Nanobody design review: a Pseudonocardiaceae recombinase target

The target is a resolvase/invertase-type recombinase catalytic domain-containing protein from Pseudonocardiaceae.

Target sequence: MSNLKPLAYGYLRLSPEIDDGTVRVIELKVKQHAEALGYEFATYFYEDGSGCFSAWNELLTEVQRADAHHVIVPSLDHLTSHPILRLSLLQRAQEAKVEVHELSDE

Starting nanobody sequence: EVQLVESGGGLVQPGGSLRLSCVGSGRISSIRIMGWYRQAPGQEPEFLARIANNGRTRYADSVKGRFTISRDLAKSTVYLQMDYLKPEDTAVYYCNALAFGRGGRAWGQGTQVTVSS

A model of the two together, with the target as the first chain:
């Protein structure tokens, strides 16, 4: 019984044209956002390209294993830009008791 | 799990050149970006250059055509050619890779570059 802070994970989609400096800024903002919400930041999962969700599925498995409930994304476009698919993926996250947090709108 | 090993650092006079190497091993097929950063004592790490697996490169303004990143795909190696070195380039130089999947950012151990007359 040592850690009472809830865990949070980051999820970022890598685009083919993303600049590494931009990714590092986003990584910092995601971690800082998790800490501002009172969470302990665990690690990032990185998705490769559009239309792929293998890293997302690995992340959901990990949050269940760790009994965690929080995922931070830079925006929901990192999950998907398709509105209907987005609703489906968010519903599946909610069924797994995972809350998805965006940066922004603070 | 990607491991990165840098080499090629050392002492050089102002105006000189060095070529750094970074060899990747482990889960190298998942790497999307490799690049170089440097850190002087008491400062935050500074981005220098990166090369994506599609060959596209990007450079920080601070190295204004003096540094050139390149790669050897057969050896999973990236290089940093540094020309017209200045005392201000003195730092530890780190290779970095970003790979897809869990925890996919890797750093090398660093190699010291010292530019001194």

Every structure and outcome here is a model's prediction, and none comes from an experiment.

1. Against the starting design, the R105M mutant loses heavily on predicted affinity. In the binder's CDR3, R105 forms salt bridges with target D20 and E27 and lies against target R24 despite their like charges. With methionine, the model cannot place the binder reliably. The acidic pair probably rewards a positive charge more than the neighboring arginine penalizes it. The starting sequence remains the working design.

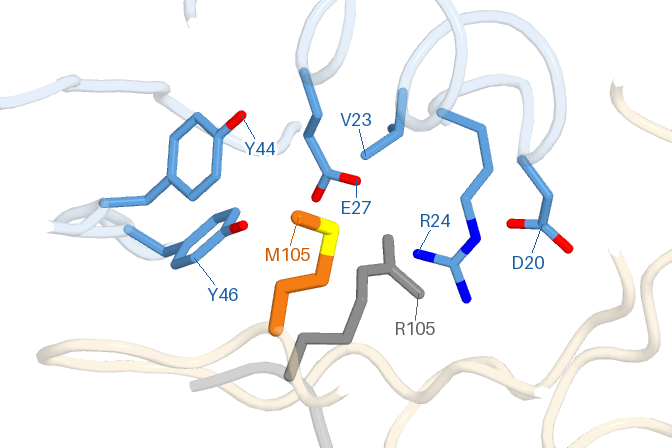
R105M, with the old side chain in gray, the new one in orange, and target residues including D20, R24 and E27 in blue. In every panel, a dashed line is a polar contact in that particular model; the discussion ignores those that don't recur across predictions.

2. Together, R56K and L98I compromise predicted affinity for the target. Lysine preserves the CDR2 salt bridge to target E17, but isoleucine in CDR3 only grazes target L14 and Y46, where leucine packs. Binder Y37 and W107 also lose their packing against target R24. Branching closer to the backbone may fit this hydrophobic patch poorly, though the two edits are not tested separately. Neither is kept.

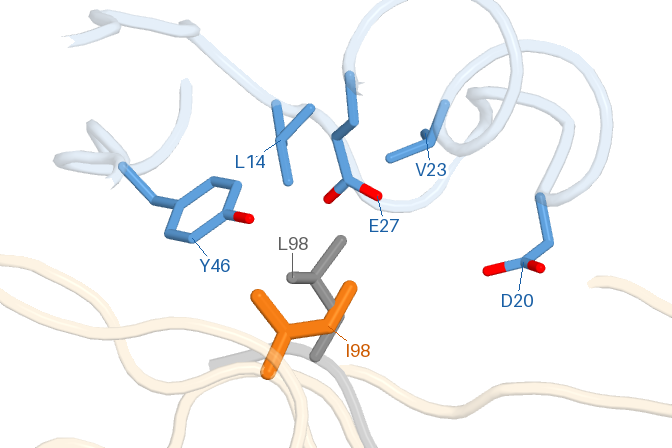
L98I among target L14, V23 and Y46.

3. For G101F, the computed verdict is a large loss. The backbone of CDR3 G101 hydrogen-bonds to that of Y46, on a target strand, and the mutant has no dependable bound structure. Glycine may allow a close approach or a backbone shape that phenylalanine cannot match, and it stays.

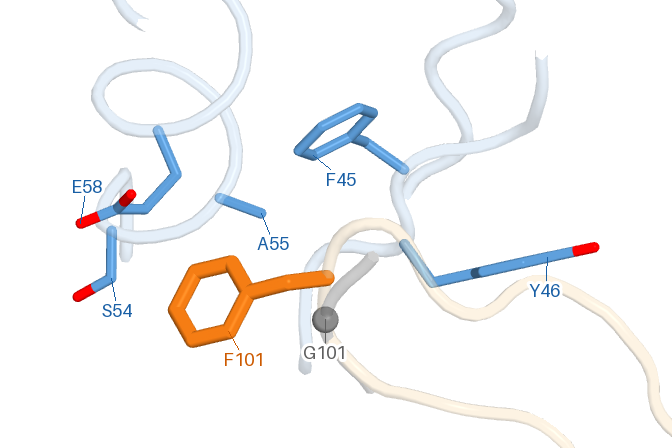
G101F beside target F45, Y46, A55 and E58.

4. N96T with G104L is predicted to disfavor complex formation. In CDR3, threonine gives up the faint contact that N96 makes with target D20, while leucine only brushes target Y46, as glycine does. Binder Y37 stops packing against target R24, and binder R102 against target E62. The pair may shift the loop without adding useful contact, and it is dropped.

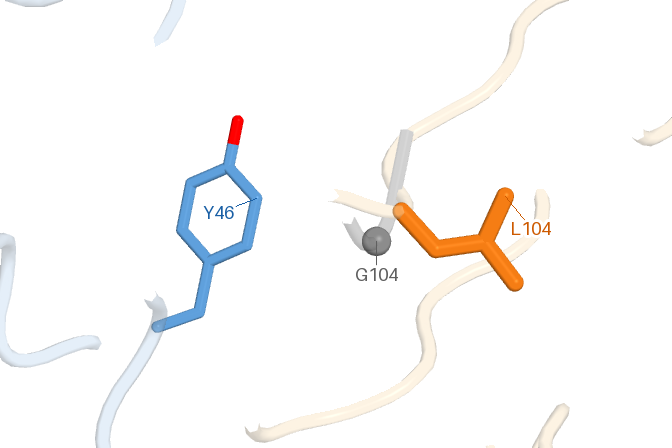
G104L next to target Y46.

5. Against the working design, the R32S mutant roughly ties on predicted affinity. Serine loses the CDR1 contact with target L14, and binder Y37 and W107 no longer rest on target R24. Binder R50 gains a hydrogen bond to the backbone of target E17, which may compensate. The working design retains R32.

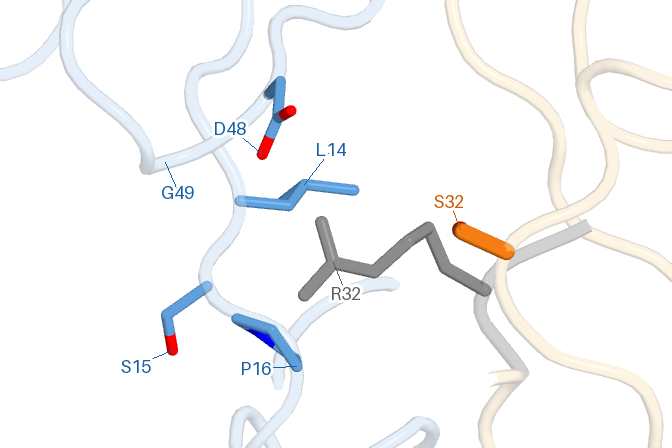
R32S near target L14, S15 and P16.

6. The N96M edit leaves modelled affinity about the same. Asparagine and methionine both barely reach target D20, which suggests that this CDR3 side chain contributes little directly. The edit is not carried forward.

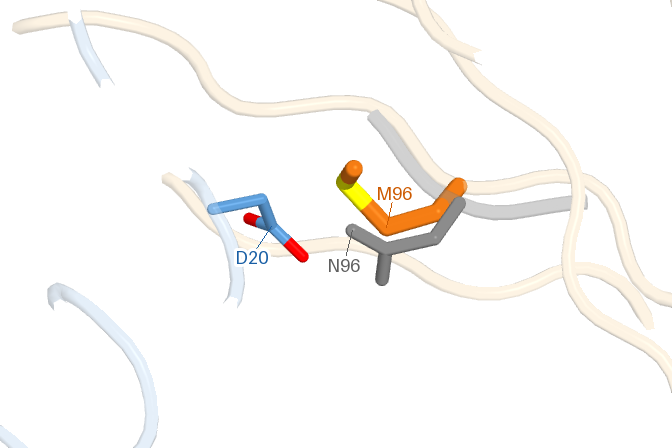
N96M beside target D20.

7. The predicted verdict on R102S is a large loss. In CDR3, R102 lies against target F45 and E62 and forms a salt bridge with the latter, although target R65 is close by. The serine mutant yields no trustworthy placement, plausibly because it lacks both the reach and the charge for those contacts. R102 stays.

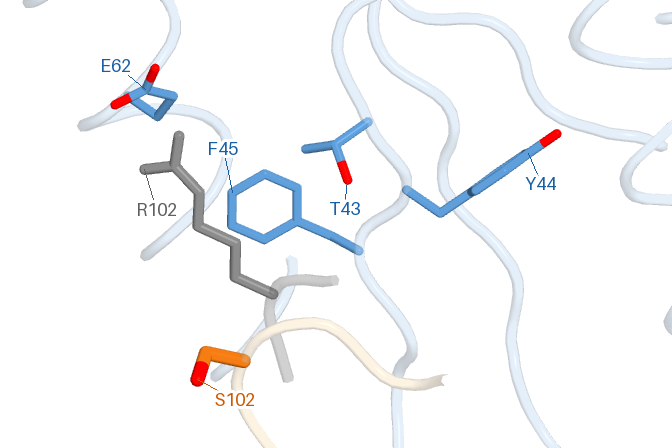
R102S laid onto the working design's pose, with target T43, Y44, F45 and E62.

8. L98Q with G103S is expected to strongly disfavor complex formation. Binder L98 covers target L14 and Y46, while binder G103 makes a backbone hydrogen bond with target Y44. The mutant's binding geometry is uncertain. A polar amide on the hydrophobic patch, a side chain crowding the strand, or both could be responsible. Neither edit is kept.

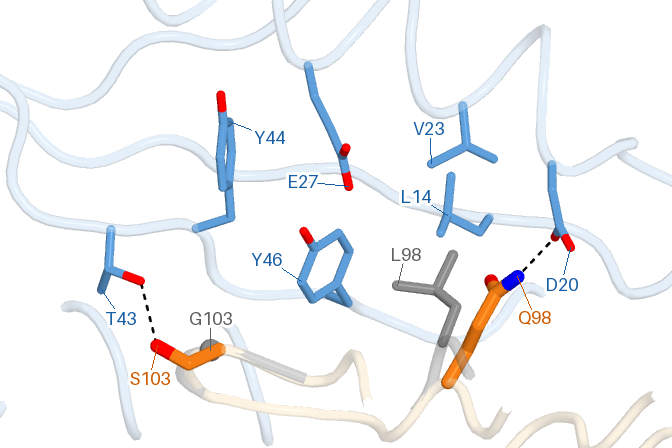
L98Q and G103S with target L14, Y44 and Y46.

9. The G103W mutant loses to the working design by a wide margin on predicted affinity. Here the glycine that pairs with the backbone of target Y44 changes alone, and no convincing complex emerges. As at binder position 101, a large ring seems incompatible with a close approach to the strand, so glycine remains.

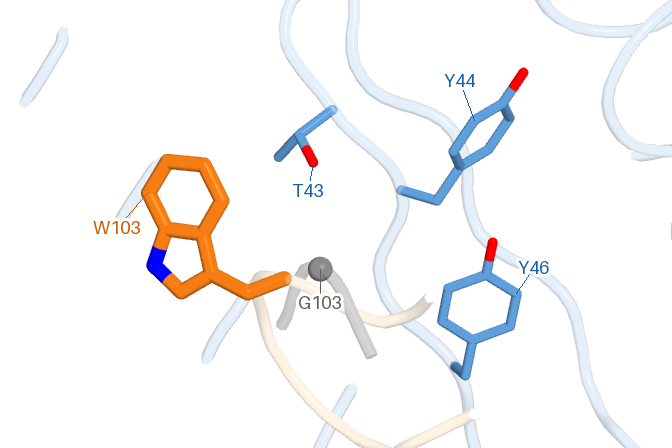
G103W beside target T43, Y44 and Y46.

10. Combining L98G and G104R severely compromises computed affinity. One edit removes the side chain that rests on target L14 and Y46, and the other puts a long, charged residue where glycine skims target Y46. The model settles on no reliable pose. Either lost packing or added bulk could explain this, and both edits are discarded.

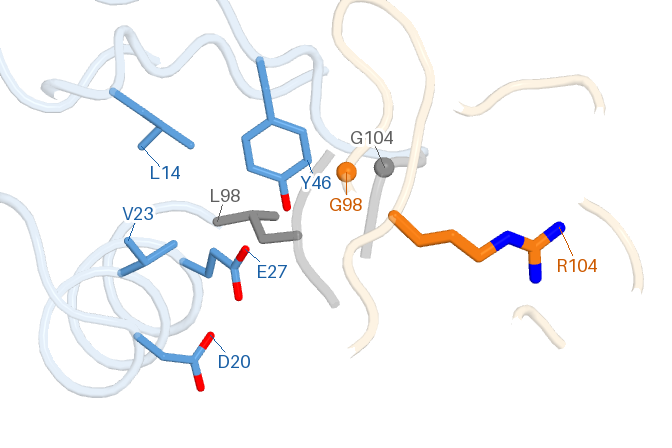
L98G and G104R with target L14, V23 and Y46.

11. For F100V, the computed verdict is a gain. In CDR3, phenylalanine lies against target E47 and D48, whereas valine packs only against D48. This acidic end of the strand may accommodate a compact side chain more easily than an aromatic ring, although the contacts alone do not explain the improvement. F100V enters the working design.

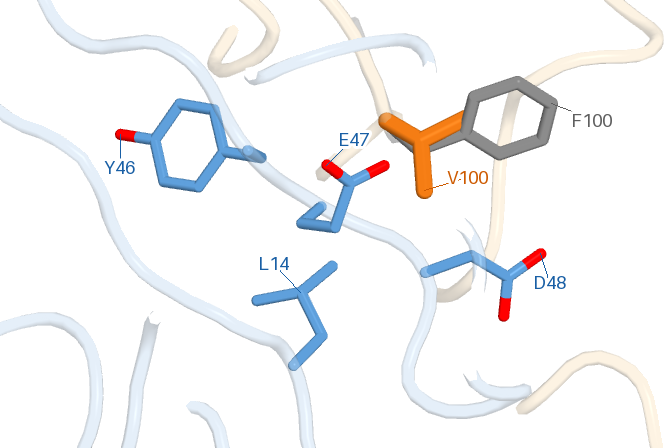
F100V near target Y46, E47 and D48.

12. R102S with R105Q is predicted to strongly disfavor complex formation. The pair removes the CDR3 charges that engage target E62 on one side and target D20 and E27 on the other, and the binder can no longer be placed with confidence. R102S is already damaging alone in mutant 7, so the cost of glutamine itself is unknown. Neither edit is adopted.

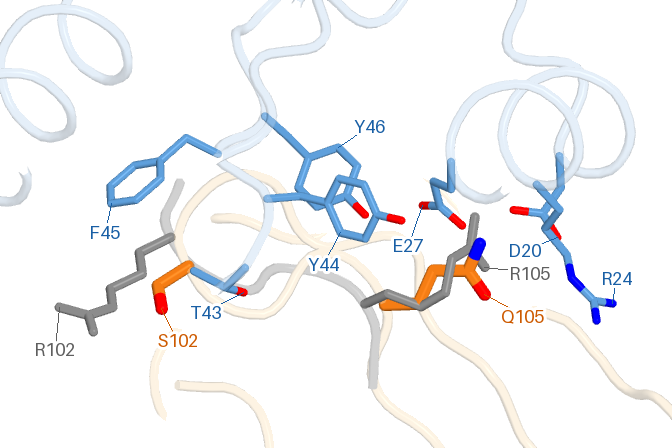
R102S and R105Q laid onto the working design's pose, with target D20, R24, E27 and F45.

13. Against the working design, the I33Y mutant wins on predicted affinity. In CDR1, isoleucine makes only glancing contact with target I18 and D20. Tyrosine packs against that aspartate and hydrogen-bonds to it. Its longer reach and polar tip probably suit an acidic partner better than a purely hydrophobic side chain does. I33Y is carried forward with F100V.

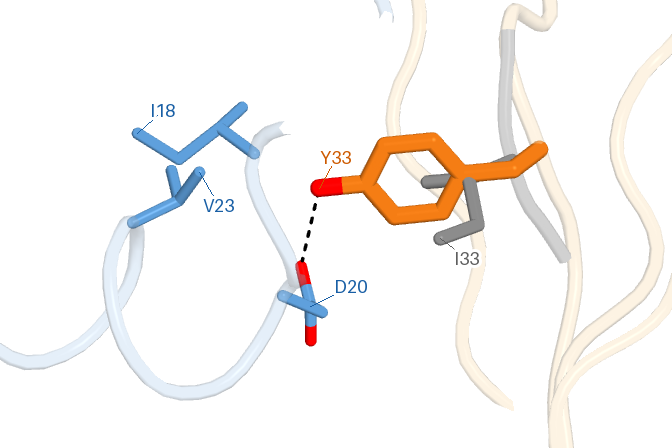
I33Y beside target I18, D20 and V23.

14. Together, R56N and R102K boost predicted affinity for the target. By this stage, CDR2 R56 has no stable target contact, and asparagine makes none either. In CDR3, lysine keeps the salt bridge to target E62 and the packing against target F45, while trading packing on target E62 for T43. It also lacks arginine's close approach to target R65. Reduced repulsion is a plausible reason, but neither edit can be credited alone. Both join the working design.

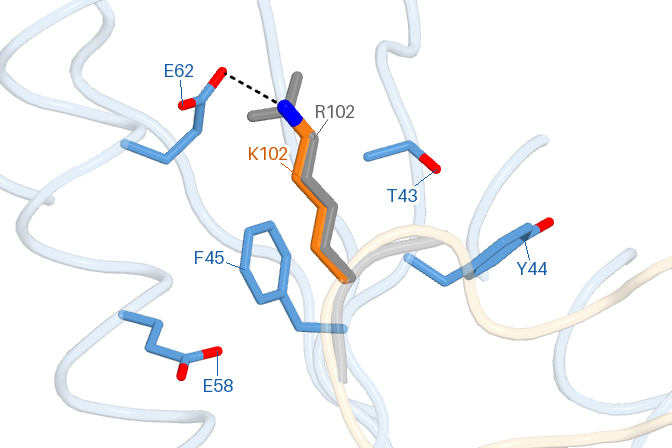
R102K with target T43, F45 and E62.

15. The modelled verdict on R58N is a loss. In the working design, CDR2 R58 hydrogen-bonds to the backbone of E17, in a target loop. Asparagine holds no lasting contact, presumably because it is too short to span the gap. R58 stays.

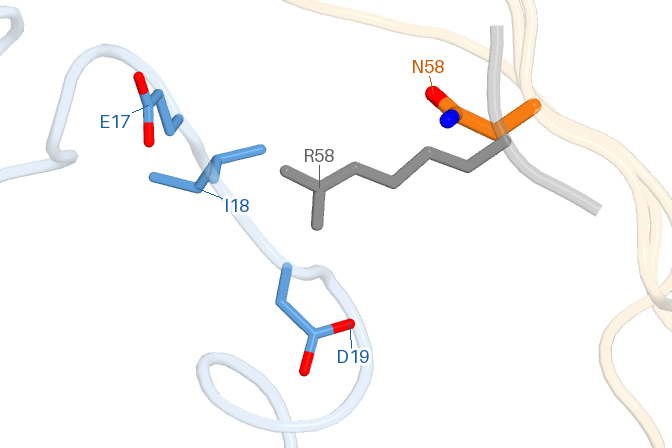
R58N near target E17, I18 and D19.

16. G104V is expected to strongly disfavor complex formation. This CDR3 glycine has only marginal contact with target Y46, yet valine leaves the model without a credible complex. Glycine's value probably lies in the loop shape it permits, which would also fit the losses in mutants 4 and 10. The edit is rejected.

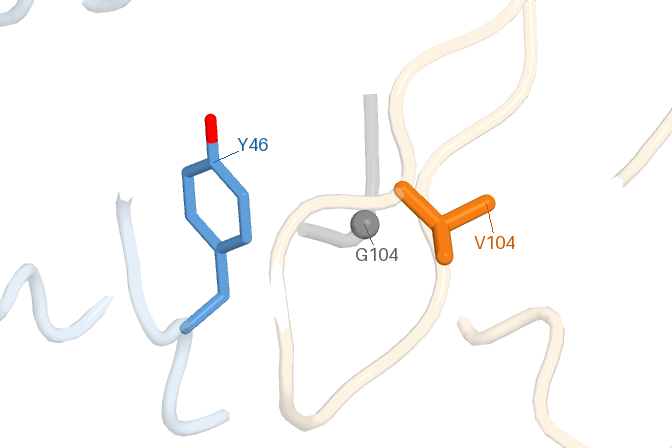
G104V next to target Y46.

17. Against the working design, the R32W mutant loses heavily on predicted affinity. Tryptophan keeps the CDR1 packing against target L14 and the hydrogen bond to the backbone of target S15, and it adds packing against target D48. These contacts do not explain the loss. Since serine is tolerated in an earlier design, bulk is a likelier cause than the missing charge. R32 is retained.

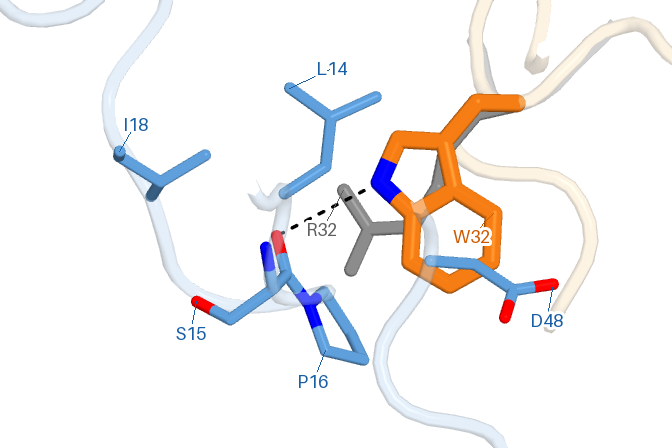
R32W among target L14, S15 and D48.

18. The V100P edit compromises computed affinity. Proline rests on target D48 as valine does, but binder Y33 and Y37 lose their hydrogen bonds to target D20, and Y37 comes away from target R24. Binder R32 and Y33 gain hydrogen bonds to the backbones of target L14 and I18, respectively, and binder R50 gains a salt bridge with target D19. Proline's rigidity may tip the binder into a less favorable arrangement. Valine stays.

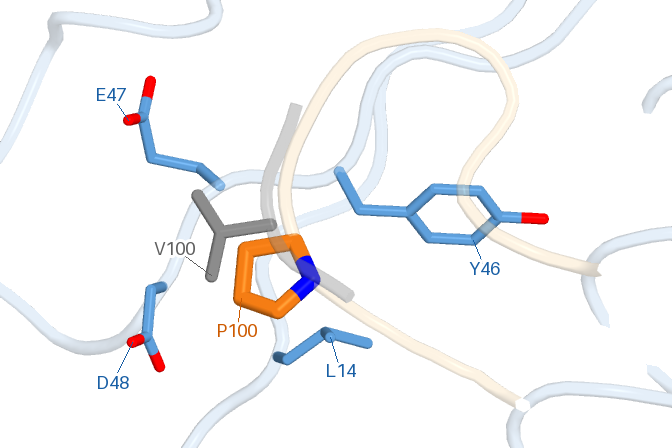
V100P near target Y46, E47 and D48.

19. For L98F, the predicted verdict is a large loss. Phenylalanine still covers target L14 and Y46 and also reaches target D48. Elsewhere, binder R27 gains a salt bridge with target E58, binder R50 bonds to the backbone of target P16, and binder R105 meets target V23. However, target D20 loses its hydrogen bonds to binder Y33 and Y37, along with the packing from Y33. The larger ring may push the binder off that anchor, at a cost the new contacts cannot repay. Leucine is kept.

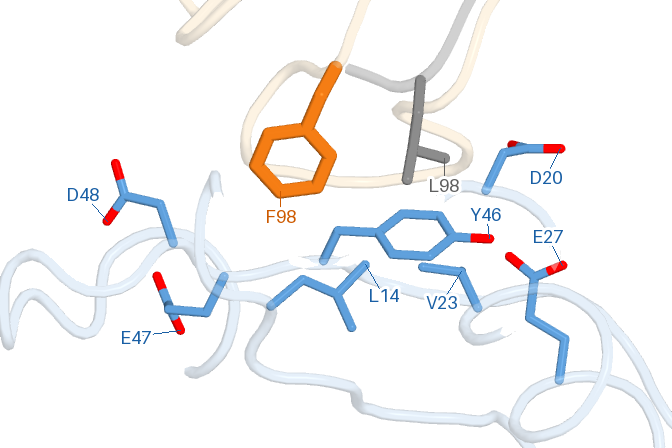
L98F with target L14, D20, Y46 and D48.

The best design overall is mutant 14, which carries I33Y, R56N, F100V and R102K. It is predicted to bind far better than the starting nanobody, and its interface is modelled with confidence.

Final sequence: EVQLVESGGGLVQPGGSLRLSCVGSGRISSIRYMGWYRQAPGQEPEFLARIANNGNTRYADSVKGRFTISRDLAKSTVYLQMDYLKPEDTAVYYCNALAVGKGGRAWGQGTQVTVSS

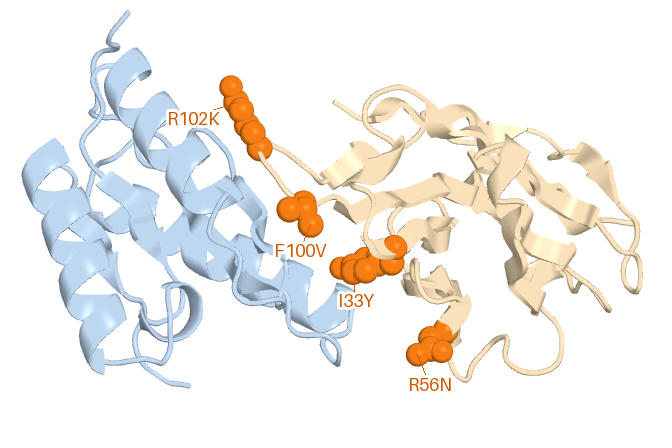
The final complex, with the target in pale blue, the binder in pale orange, and the side chains changed by I33Y, R56N, F100V and R102K as orange spheres.

The predictions favor a binder whose CDR3 runs closely along the target strand, with G101 and G103 bonding to the backbones of target Y46 and Y44, and with glycine at 104 as well. Long, positive side chains suit the nearby acidic residues: binder K102 or R102 for target E62, and binder R105 for target D20 and E27. Leucine is the best residue tried at binder position 98, over target L14 and Y46, and valine is the best at 100, against target D48.

Outside CDR3, the predictions favor tyrosine at 33, which joins framework Y37 in hydrogen-bonding to target D20, and arginine at 58 to reach the target loop. Serine at binder position 32 and methionine at 96 appear tolerable but bring no benefit. The edits to avoid are those that replace the glycines at 101, 103 or 104, neutralize 102 or 105, put large rings at 32 or 98, or put proline at 100. Extra contacts elsewhere are not predicted to pay off when they come at the expense of the hydrogen bonds to target D20.